# Antibody variants against the nickel-type superoxide dismutase maturation protease

The target is the nickel-type superoxide dismutase maturation protease from Actinomycetota: MSRFGTVRVSGQSMAPTFNDGDWLLVWYSSRMQIRVGQLVVLRRPLDSRAEAASLFIKRIAGITGAFITVHGDNKDASTDSRQWGDIPREEIIGRVIGRYHRGKVSE

The starting Fv, with heavy (HC) and light (LC) chains each numbered sequentially: VH: EVQLVESGGGLVQPGRSLRLSCTASGFTLSLYFMSWVRQAPGKGLEWVAEIFNNELLNHTEYAESVKGRFTISRDDSKSIVYLQMNSLRTEDTALYYCTRDGEDIFDRGKEGGYDPPVWGKGTTVTVSS VL: DIQMTQSPSSVSASVGDRVTITCRASQSVSFFLNWYQQKPGKAPKLLIYAASNRTSGVPSRFSGSGSGTDFTLTISSLQPEDFASYFCQQTYSNPVTFGGGTKVEME

Co-folded model of the target and the binder:
Amino acid sequence: MSRFGTVRVSGQSMAPTFNDGDWLLVWYSSRMQIRVGQLVVLRRPLDSRAEAASLFIKRIAGITGAFITVHGDNKDASTDSRQWGDIPREEIIGRVIGRYHRGKVSE
Amino acid sequence: EVQLVESGGGLVQPGRSLRLSCTASGFTLSLYFMSWVRQAPGKGLEWVAEIFNNELLNHTEYAESVKGRFTISRDDSKSIVYLQMNSLRTEDTALYYCTRDGEDIFDRGKEGGYDPPVWGKGTTVTVSS
Amino acid sequence: DIQMTQSPSSVSASVGDRVTITCRASQSVSFFLNWYQQKPGKAPKLLIYAASNRTSGVPSRFSGSGSGTDFTLTISSLQPEDFASYFCQQTYSNPVTFGGGTKVEME
């Protein structure tokens, strides 16, 4: 039904909320209620045939019926609904529970 | 080089106990979830147990077939993961693998990656009268 | 638990043959389906993750397809090093479960 997983952040699209090298706990589930403001894990097709896909972590900015608007917290470093338009709600595969380890800075 | 080396397997009688060790090198064990997976002779793979890292309170999960009999634990200072196996049964006979769980990599809205699980070579447990 | 039913249990094939292995989940696992290769005396090696993505270093003759409940691993032109056992694995829901395996052996 559902499970915990981990994600390592590479990049700046969610800075400063999550930074490069951060480790996140995620909850993958086929059934969850969503709300504007939540951090979600998306699986988006890379082409129209849906034969390849990639994971994205974004914040829900809006919900309209079967579609959602999602944004990265770092606007200048994020590719999201500002380029994609609204996306199908079914692309949400989980939510971010939180960061359990901060990325390494200098020792 | 990332490596996992299991030890502690052997031949034991039913009802006895055995403790497996998994020595990790080449990575910071405390950041990772770790699992034990077993493979009975001529059979498929069966997940046995998983342990989260200590920042997530070392949460553990077990396959129903071993719950109450097996205990997974970790000592991050020694880079070792353990599987304590009590009340062993003949159906526990298997090659036991230690694994570092795989994880997804998030990358700026581009195609992310997957850091695959790391497997050890396994240690054999034989439970026989 | 989600049961993974894999078929066939074995296949006899020759170098150059196209080999198709199927895996069926007892309920939807979305795209959370991996394929492993295992040779005698060795640990399993991950070939395909998320139904269709090849891991680094896996030859292009290996491809995965499917979503939901029905999944296929295809070896487009069998090579001598491809004689091995193959397993599917779902990672959608705990407990993680594996298919029973398919032994690909020389005809």
């Amino acid at each position: 039904m559902s499970r915990f997983g981990t994600v390592r952040v590479s990049g700046q699209s969610m800075a400063p909320t999550f930074n490069d090298g951060d480790w996140l706990l995620v909850w993958y589930s086929s059934r969850m209620q969503i709300r504007v403001g939540q951090l979600v894990v998306l699986r988006r097709p890379l082409d129209s045939r849906a034969e390849a896909a990639s994971l994205f972590i974004k914040r829900i900015a809006g919900i309209t019926g079967a579609f959602i608007t999602v944004h990265g917290d770092n606007k200048d470093a994020s590719t999201d609904s500002r380029q994609w338009g609204d996306i199908p709600r079914e692309e949400i595969i989980g939510r971010v529970i939180g960061r359990y380890h901060r990325g390494k800075v200098s020792e | 080089e990332v490596q996992l080396v299991e030890s502690g397997g052997g031949l034991v009688q039913p009802g006895r106990s055995l403790r497996l060790s998994c020595t990790a090198s080449g990575f910071t064990l405390s950041l990772y979830f770790m699992s034990w997976v077993r493979q009975a002779p001529g059979k498929g793979l069966e997940w046995v147990a998983e342990i989260f890292n200590n920042e997530l309170l070392n949460h553990t999960e077990y396959a129903e077939s071993v719950k109450g009999r097996f205990t997974i634990s970790r000592d991050d200072s020694k880079s070792i993961v353990y599987l304590q196996m009590n009340s062993l049964r003949t159906e526990d006979t298997a090659l036991y693998y230690c694994t570092r769980d795989g994880e997804d990599i998030f990358d700026r809205g581009k195609e992310g990656g997957y850091d695959p699980p790391v497997w050890g070579k396994g240690t054999t447990v034989t439970v026989s009268s | 638990d989600i049961q993974m039913t894999q078929s066939p249990s074995s296949v006899s094939a020759s170098v150059g043959d196209r080999v198709t292995i199927t895996c069926r989940a007892s309920q939807s696992v979305s795209f959370f389906l991996n394929w492993y290769q295992q040779k005698p005396g060795k640990a399993p090696k991950l070939l395909i993750y998320a139904a269709s993505n090849r891991t680094s270093g896996v030859p292009s003759r290996f491809s995965g397809s499917g979503s939901g409940t029905d999944f296929t691993l295809t070896i487009s032109s069998l090579q001598p090093e491809d004689f091995a056992s193959y397993f599917c694995q779902q990672t959608y829901s705990n407990p993680v479960t594996f298919g029973g395996g398919t032994k690909v052996e020389m005809e």

All structures and binding changes here are predictions, not measurements.

## Asparagine at HC 102

With asparagine in place of HC Gly102, predicted binding deteriorates versus the starting design, which remains the parent. Neither docks reliably, so contacts cannot explain this CDR-H3 mutation.

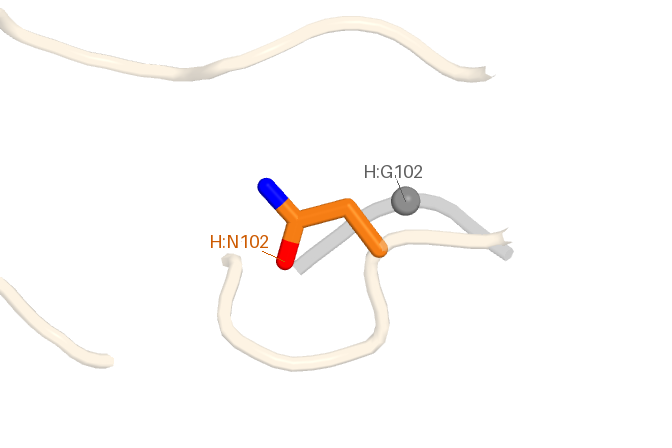
HC Asn102 (orange) and Gly102 (gray) are overlaid in the variant's pose, with no target residue (otherwise blue) in range. Each close-up shows one of several predicted models, with close polar atoms joined by dashes; only those that persist from model to model count as bonds in the text.

## Tyrosine at HC 104

Tyrosine in place of HC Asp104 shifts predicted binding very favorably. A defined pose emerges, with this CDR-H3 residue against target Tyr28 and Leu55 and its backbone hydrogen-bonded to that of target Arg8. An aromatic ring probably suits this nonpolar patch better than a carboxylate. This variant becomes the parent.

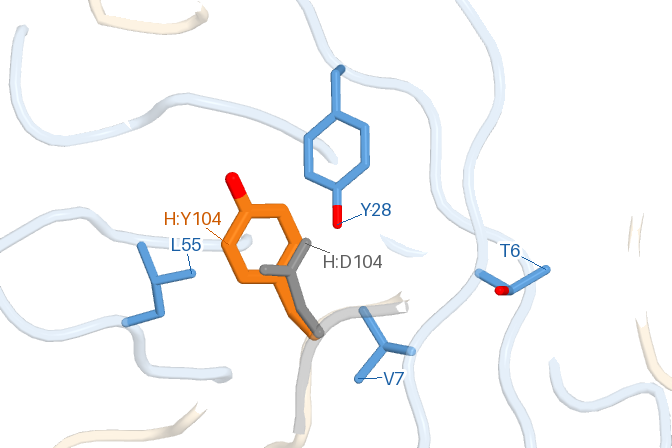
Tyrosine replaces HC Asp104 beside target Thr6, Val7, Tyr28 and Leu55.

## Tyrosine at HC 33

Tyrosine in place of HC Phe33 is predicted to make a far poorer binder than the parent. The CDR-H1 phenylalanine rests on target Thr6, while the variant has no dependable pose, suggesting little room for a hydroxyl.

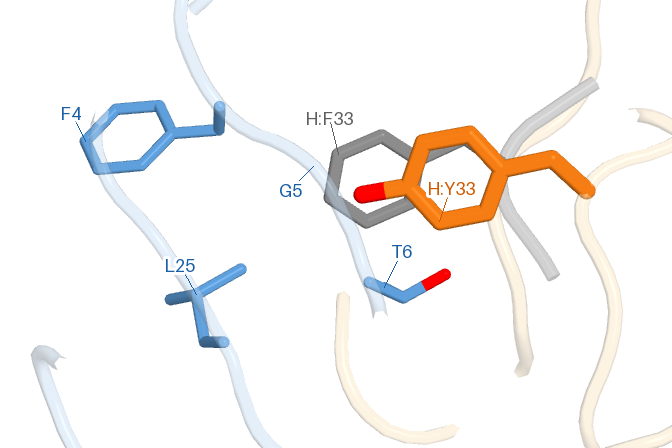
Tyrosine replaces HC Phe33 near target Phe4, Gly5, Thr6 and Leu25.

## Phenylalanine at HC 32

Phenylalanine in place of HC Tyr32 has essentially no expected effect on affinity. Either CDR-H1 ring lies against target Trp23, so the hydroxyl seems dispensable. HC Phe33 also reaches target Leu25, but the parent stays.

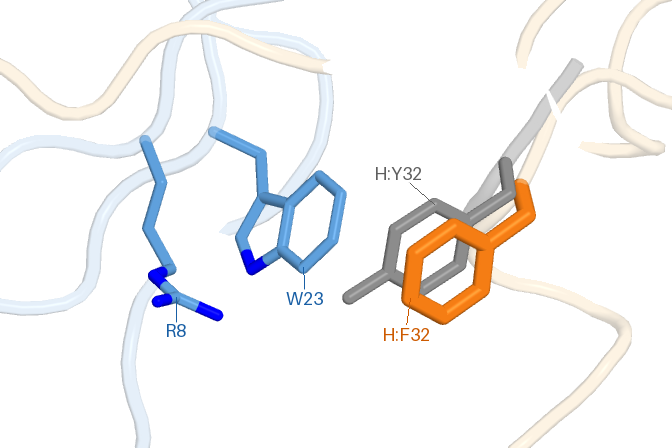
Phenylalanine replaces HC Tyr32 near target Arg8 and Trp23.

## Serine at HC 115

With serine in place of HC Asp115, predicted binding holds steady. CDR-H3 loses a salt bridge to target Arg8, and LC Tyr92 its hydrogen bond to target Met1. New packing of HC Phe106 against target Val7 and Leu55 may compensate. The mutation is not kept.

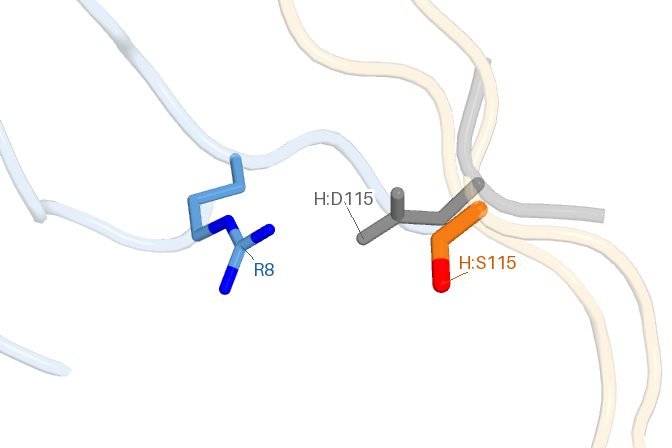
Serine replaces HC Asp115 near target Arg8.

## Lysine at HC 31, glycine at HC 104, serine at LC 31

Lysine in place of HC Leu31, glycine in place of HC Tyr104 and serine in place of LC Phe31 shift predicted binding very unfavorably. In the parent, these side chains cover target Trp23 and His101, Tyr28 and Leu55, and Arg43, respectively. The variant docks unreliably, plausibly from lost packing, though no single mutation can be blamed.

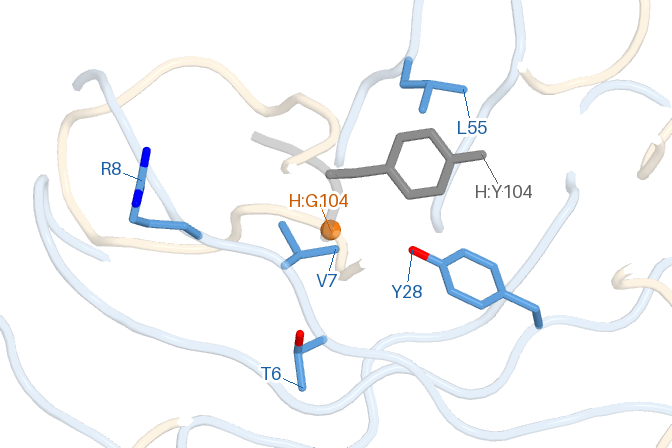
Glycine replaces HC Tyr104, overlaid on the parent's pose near target Arg8, Tyr28 and Leu55.

## Glutamate at HC 115

Glutamate in place of HC Asp115 is predicted to leave binding about unchanged. The salt bridge to target Arg8 survives, and LC Ser93 gains contact with target Ser2. Since serine is also tolerated, that bridge appears optional. Aspartate stays.

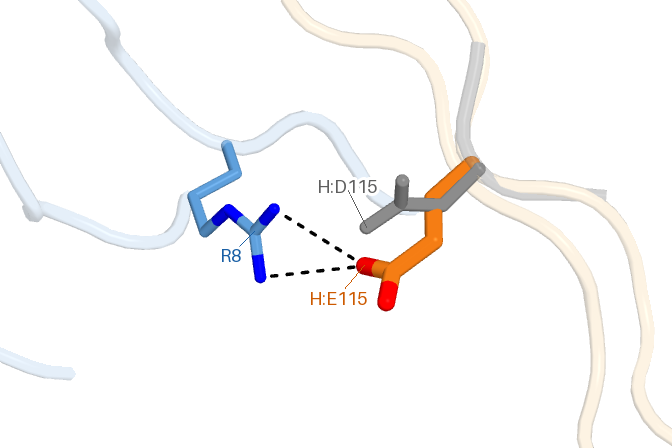
Glutamate replaces HC Asp115 near target Arg8.

## Asparagine at LC 31

The expected effect of asparagine in place of LC Phe31 is strongly detrimental. The CDR-L1 ring lies against target Arg43, and without it the pose becomes uncertain. A small amide probably cannot supply the same broad surface.

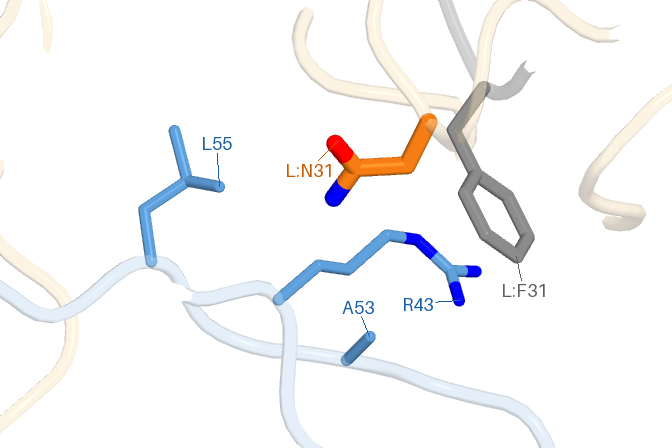
Asparagine replaces LC Phe31 near target Arg43, Ala53 and Leu55.

## Tyrosine at LC 32, threonine at LC 92, glycine at LC 93

With tyrosine in place of LC Phe32, threonine in place of LC Tyr92 and glycine in place of LC Ser93, predicted binding deteriorates sharply. The parent's Phe32 touches target Tyr28 and Ile93, while the CDR-L3 pair holds target Met1. No reliable pose remains, and the mutations' effects cannot be separated.

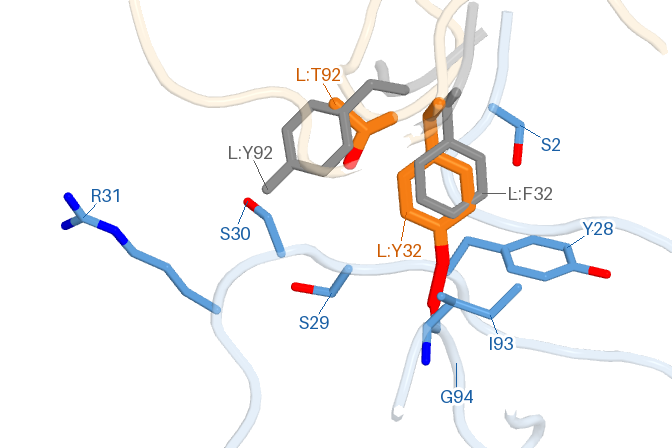
LC Thr92 and Tyr32 replace tyrosine and phenylalanine near target Ser2, Tyr28, Ser30 and Ile93.

## Valine at HC 103

Valine in place of HC Glu103 shifts predicted binding favorably. This CDR-H3 position gives up contact with target Thr6 and a salt bridge to Arg8, instead nestling against target Val7 and Arg8 while retaining Trp23. HC Phe106 gains packing with target Val7, Val41 and Leu55. A nonpolar, beta-branched residue may better suit this strand surface. This variant becomes the parent.

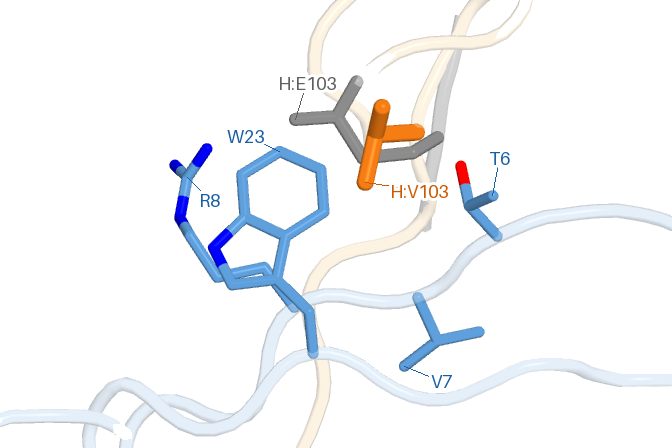
Valine replaces HC Glu103 beside target Thr6, Val7, Arg8 and Trp23.

## Glutamate at LC 31, asparagine at LC 52, serine at LC 92

Glutamate in place of LC Phe31, asparagine in place of LC Ser52 and serine in place of LC Tyr92 are predicted to make a far poorer binder. LC Glu31 forms a salt bridge with target Arg43, LC Asn52 keeps a hydrogen bond to that arginine but not target Glu51, and LC Ser92 trades target Met1 and Arg3 for Ser2. Lost aromatic packing may outweigh the new bridge.

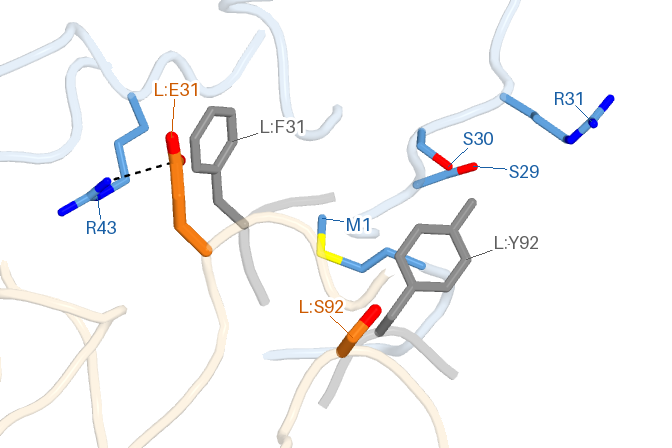
LC Ser92 and Glu31 replace tyrosine and phenylalanine near target Met1, Ser30 and Arg43.

## Isoleucine at LC 32

From isoleucine in place of LC Phe32, essentially no affinity change is expected. Contact with target Tyr28 persists while Ile93 is released, and LC Tyr92 moves its packing from target Met1 to Tyr28. A nonpolar side chain seems sufficient, though phenylalanine stays.

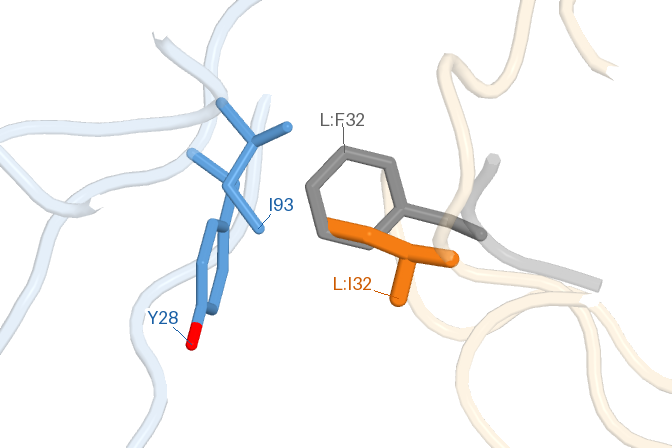
Isoleucine replaces LC Phe32 near target Tyr28 and Ile93.

## Proline at HC 107

With proline in place of HC Asp107, predicted binding deteriorates severely. The aspartate hydrogen-bonds to target Ser13, whereas the variant cannot be placed with confidence. Proline lacks that polar side chain and may also distort CDR-H3.

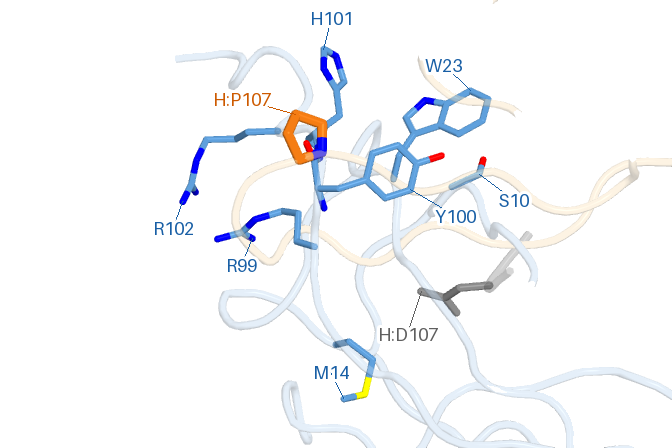
Proline replaces HC Asp107, overlaid on the parent's pose with target Ser10, Met14, Trp23 and Tyr100.

## Tyrosine at LC 52

Tyrosine in place of LC Ser52 leaves predicted binding about where it was. This CDR-L2 position exchanges hydrogen bonds to target Arg43 and Glu51 for packing against the arginine, while HC Phe106 moves from target Val41 and Leu55 to Val9 and Met14. The changes appear to balance, and serine stays.

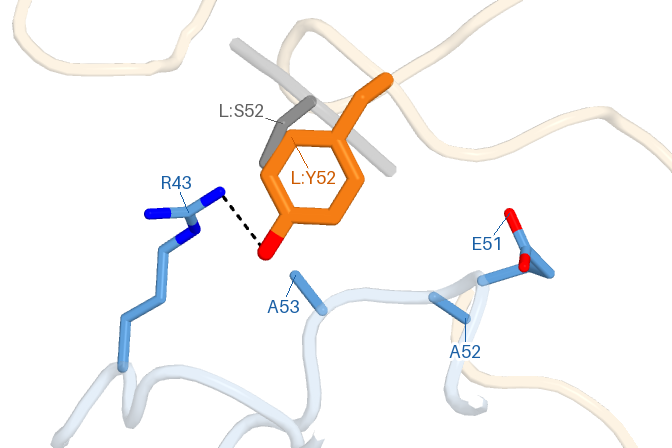
Tyrosine replaces LC Ser52 near target Arg43, Glu51, Ala52 and Ala53.

## Aspartate at HC 50, glycine at HC 106, aspartate at LC 53

Aspartate in place of HC Glu50, glycine in place of HC Phe106 and aspartate in place of LC Asn53 are predicted to make a better binder. In CDR-H2, Asp50 drops a salt bridge to target Arg3. HC Gly106 sheds extensive nonpolar packing but keeps its backbone pairing with target Arg8 and Ser10. Neighboring HC Asp107 gains hydrogen bonds to the backbone of target Ser10 and Ile57, plus contact with Phe56. In CDR-L2, Asp53 adds a salt bridge to target Arg43.

A closer-fitting loop and the new charge pair may outweigh the losses, but no mutation is tested alone. All three pass into the parent.

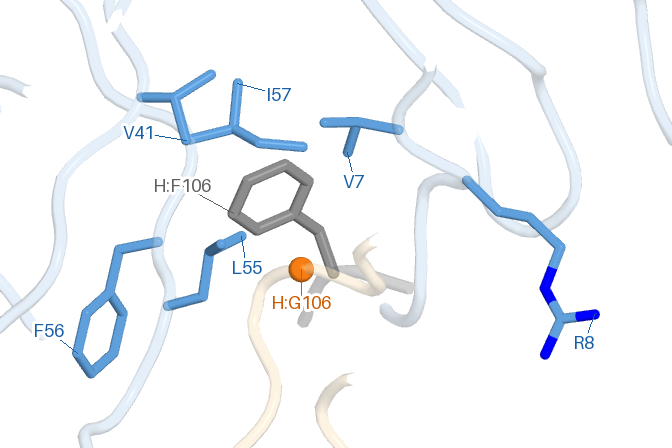
Glycine replaces HC Phe106 near target Val7, Arg8, Val41, Leu55, Phe56 and Ile57.

## Isoleucine at HC 103 and HC 107, threonine at LC 92

The expected effect of isoleucine in place of both HC Val103 and HC Asp107, with threonine in place of LC Tyr92, is strongly detrimental. The pose moves and neither isoleucine keeps steady contact, removing packing around target Trp23 and polar links to Ser13 and Lys58. LC Thr92 leaves target Met1 and only grazes the residues after it. Losing aspartate's network plausibly contributes.

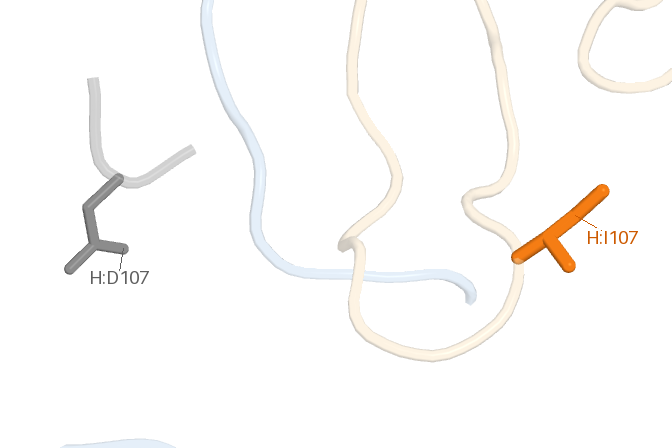
HC Ile107 and the parent's Asp107 are overlaid in the variant's pose, with no target residue in range.

## Lysine at HC 31, arginine at HC 110, asparagine at LC 53

With lysine in place of HC Leu31, arginine in place of HC Lys110 and asparagine in place of LC Asp53, predicted binding deteriorates greatly. HC Lys31 preserves leucine's contacts, but HC Arg110 leaves target Asp47 and Ala50 for Leu46 and Ala52. Salt bridges to target Asp47 and, through LC 53, Arg43 disappear. Those losses may explain the result, although a charge beside target Trp23 could also cost.

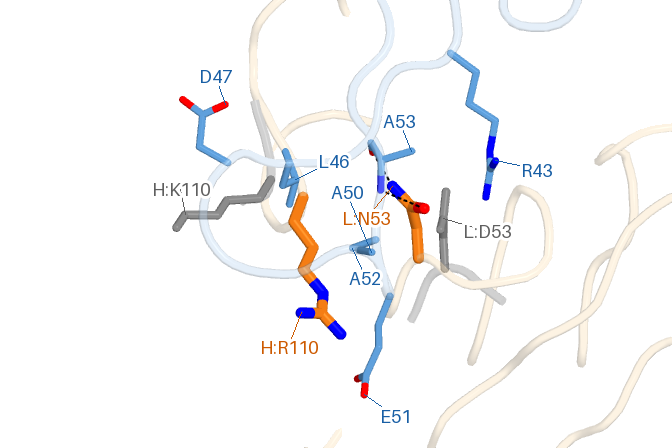
LC Asn53 and HC Arg110 replace aspartate and lysine near target Arg43, Leu46, Asp47 and Ala52.

## The resulting design and the target's preferences

The best design carries HC Asp50, Val103, Tyr104 and Gly106 with LC Asp53, and is predicted to bind far better than the start: VH: EVQLVESGGGLVQPGRSLRLSCTASGFTLSLYFMSWVRQAPGKGLEWVADIFNNELLNHTEYAESVKGRFTISRDDSKSIVYLQMNSLRTEDTALYYCTRDGVYIGDRGKEGGYDPPVWGKGTTVTVSS VL: DIQMTQSPSSVSASVGDRVTITCRASQSVSFFLNWYQQKPGKAPKLLIYAASDRTSGVPSRFSGSGSGTDFTLTISSLQPEDFASYFCQQTYSNPVTFGGGTKVEME

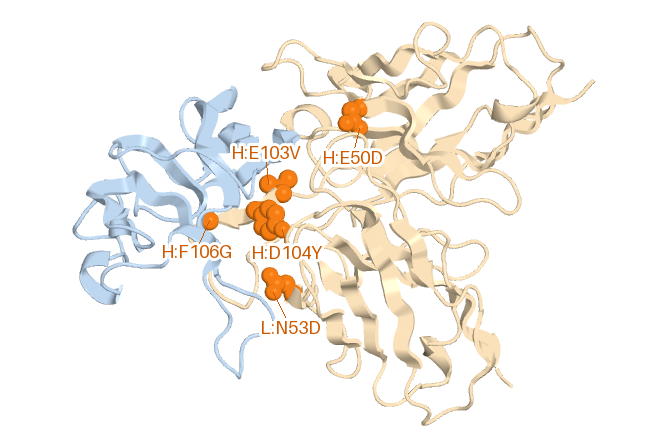
The final complex shows the target in pale blue, the binder in pale orange and mutated side chains as orange spheres.

The predictions favor a CDR-H3 that pairs its backbone with target Thr6, Arg8 and Ser10, with valine at HC 103, tyrosine at HC 104 and aspartate at HC 107. Glycine serves at HC 106, at least alongside its companion mutations. Around that loop, they favor phenylalanine at HC 33 and at LC 31, the latter against target Arg43. Combined mutations give less direct support to nonpolar HC Leu31, aromatic LC Tyr92, and the charges of LC Asp53 and HC Lys110 facing target Arg43 and Asp47.

HC 32, HC 115, LC 32 and LC 52 tolerate the substitutions tried singly, and salt bridges to target Arg8 appear unnecessary. The predictions disfavor a ring hydroxyl at HC 33, aspartate at HC 104, proline at HC 107 and small polar replacements for LC Phe31.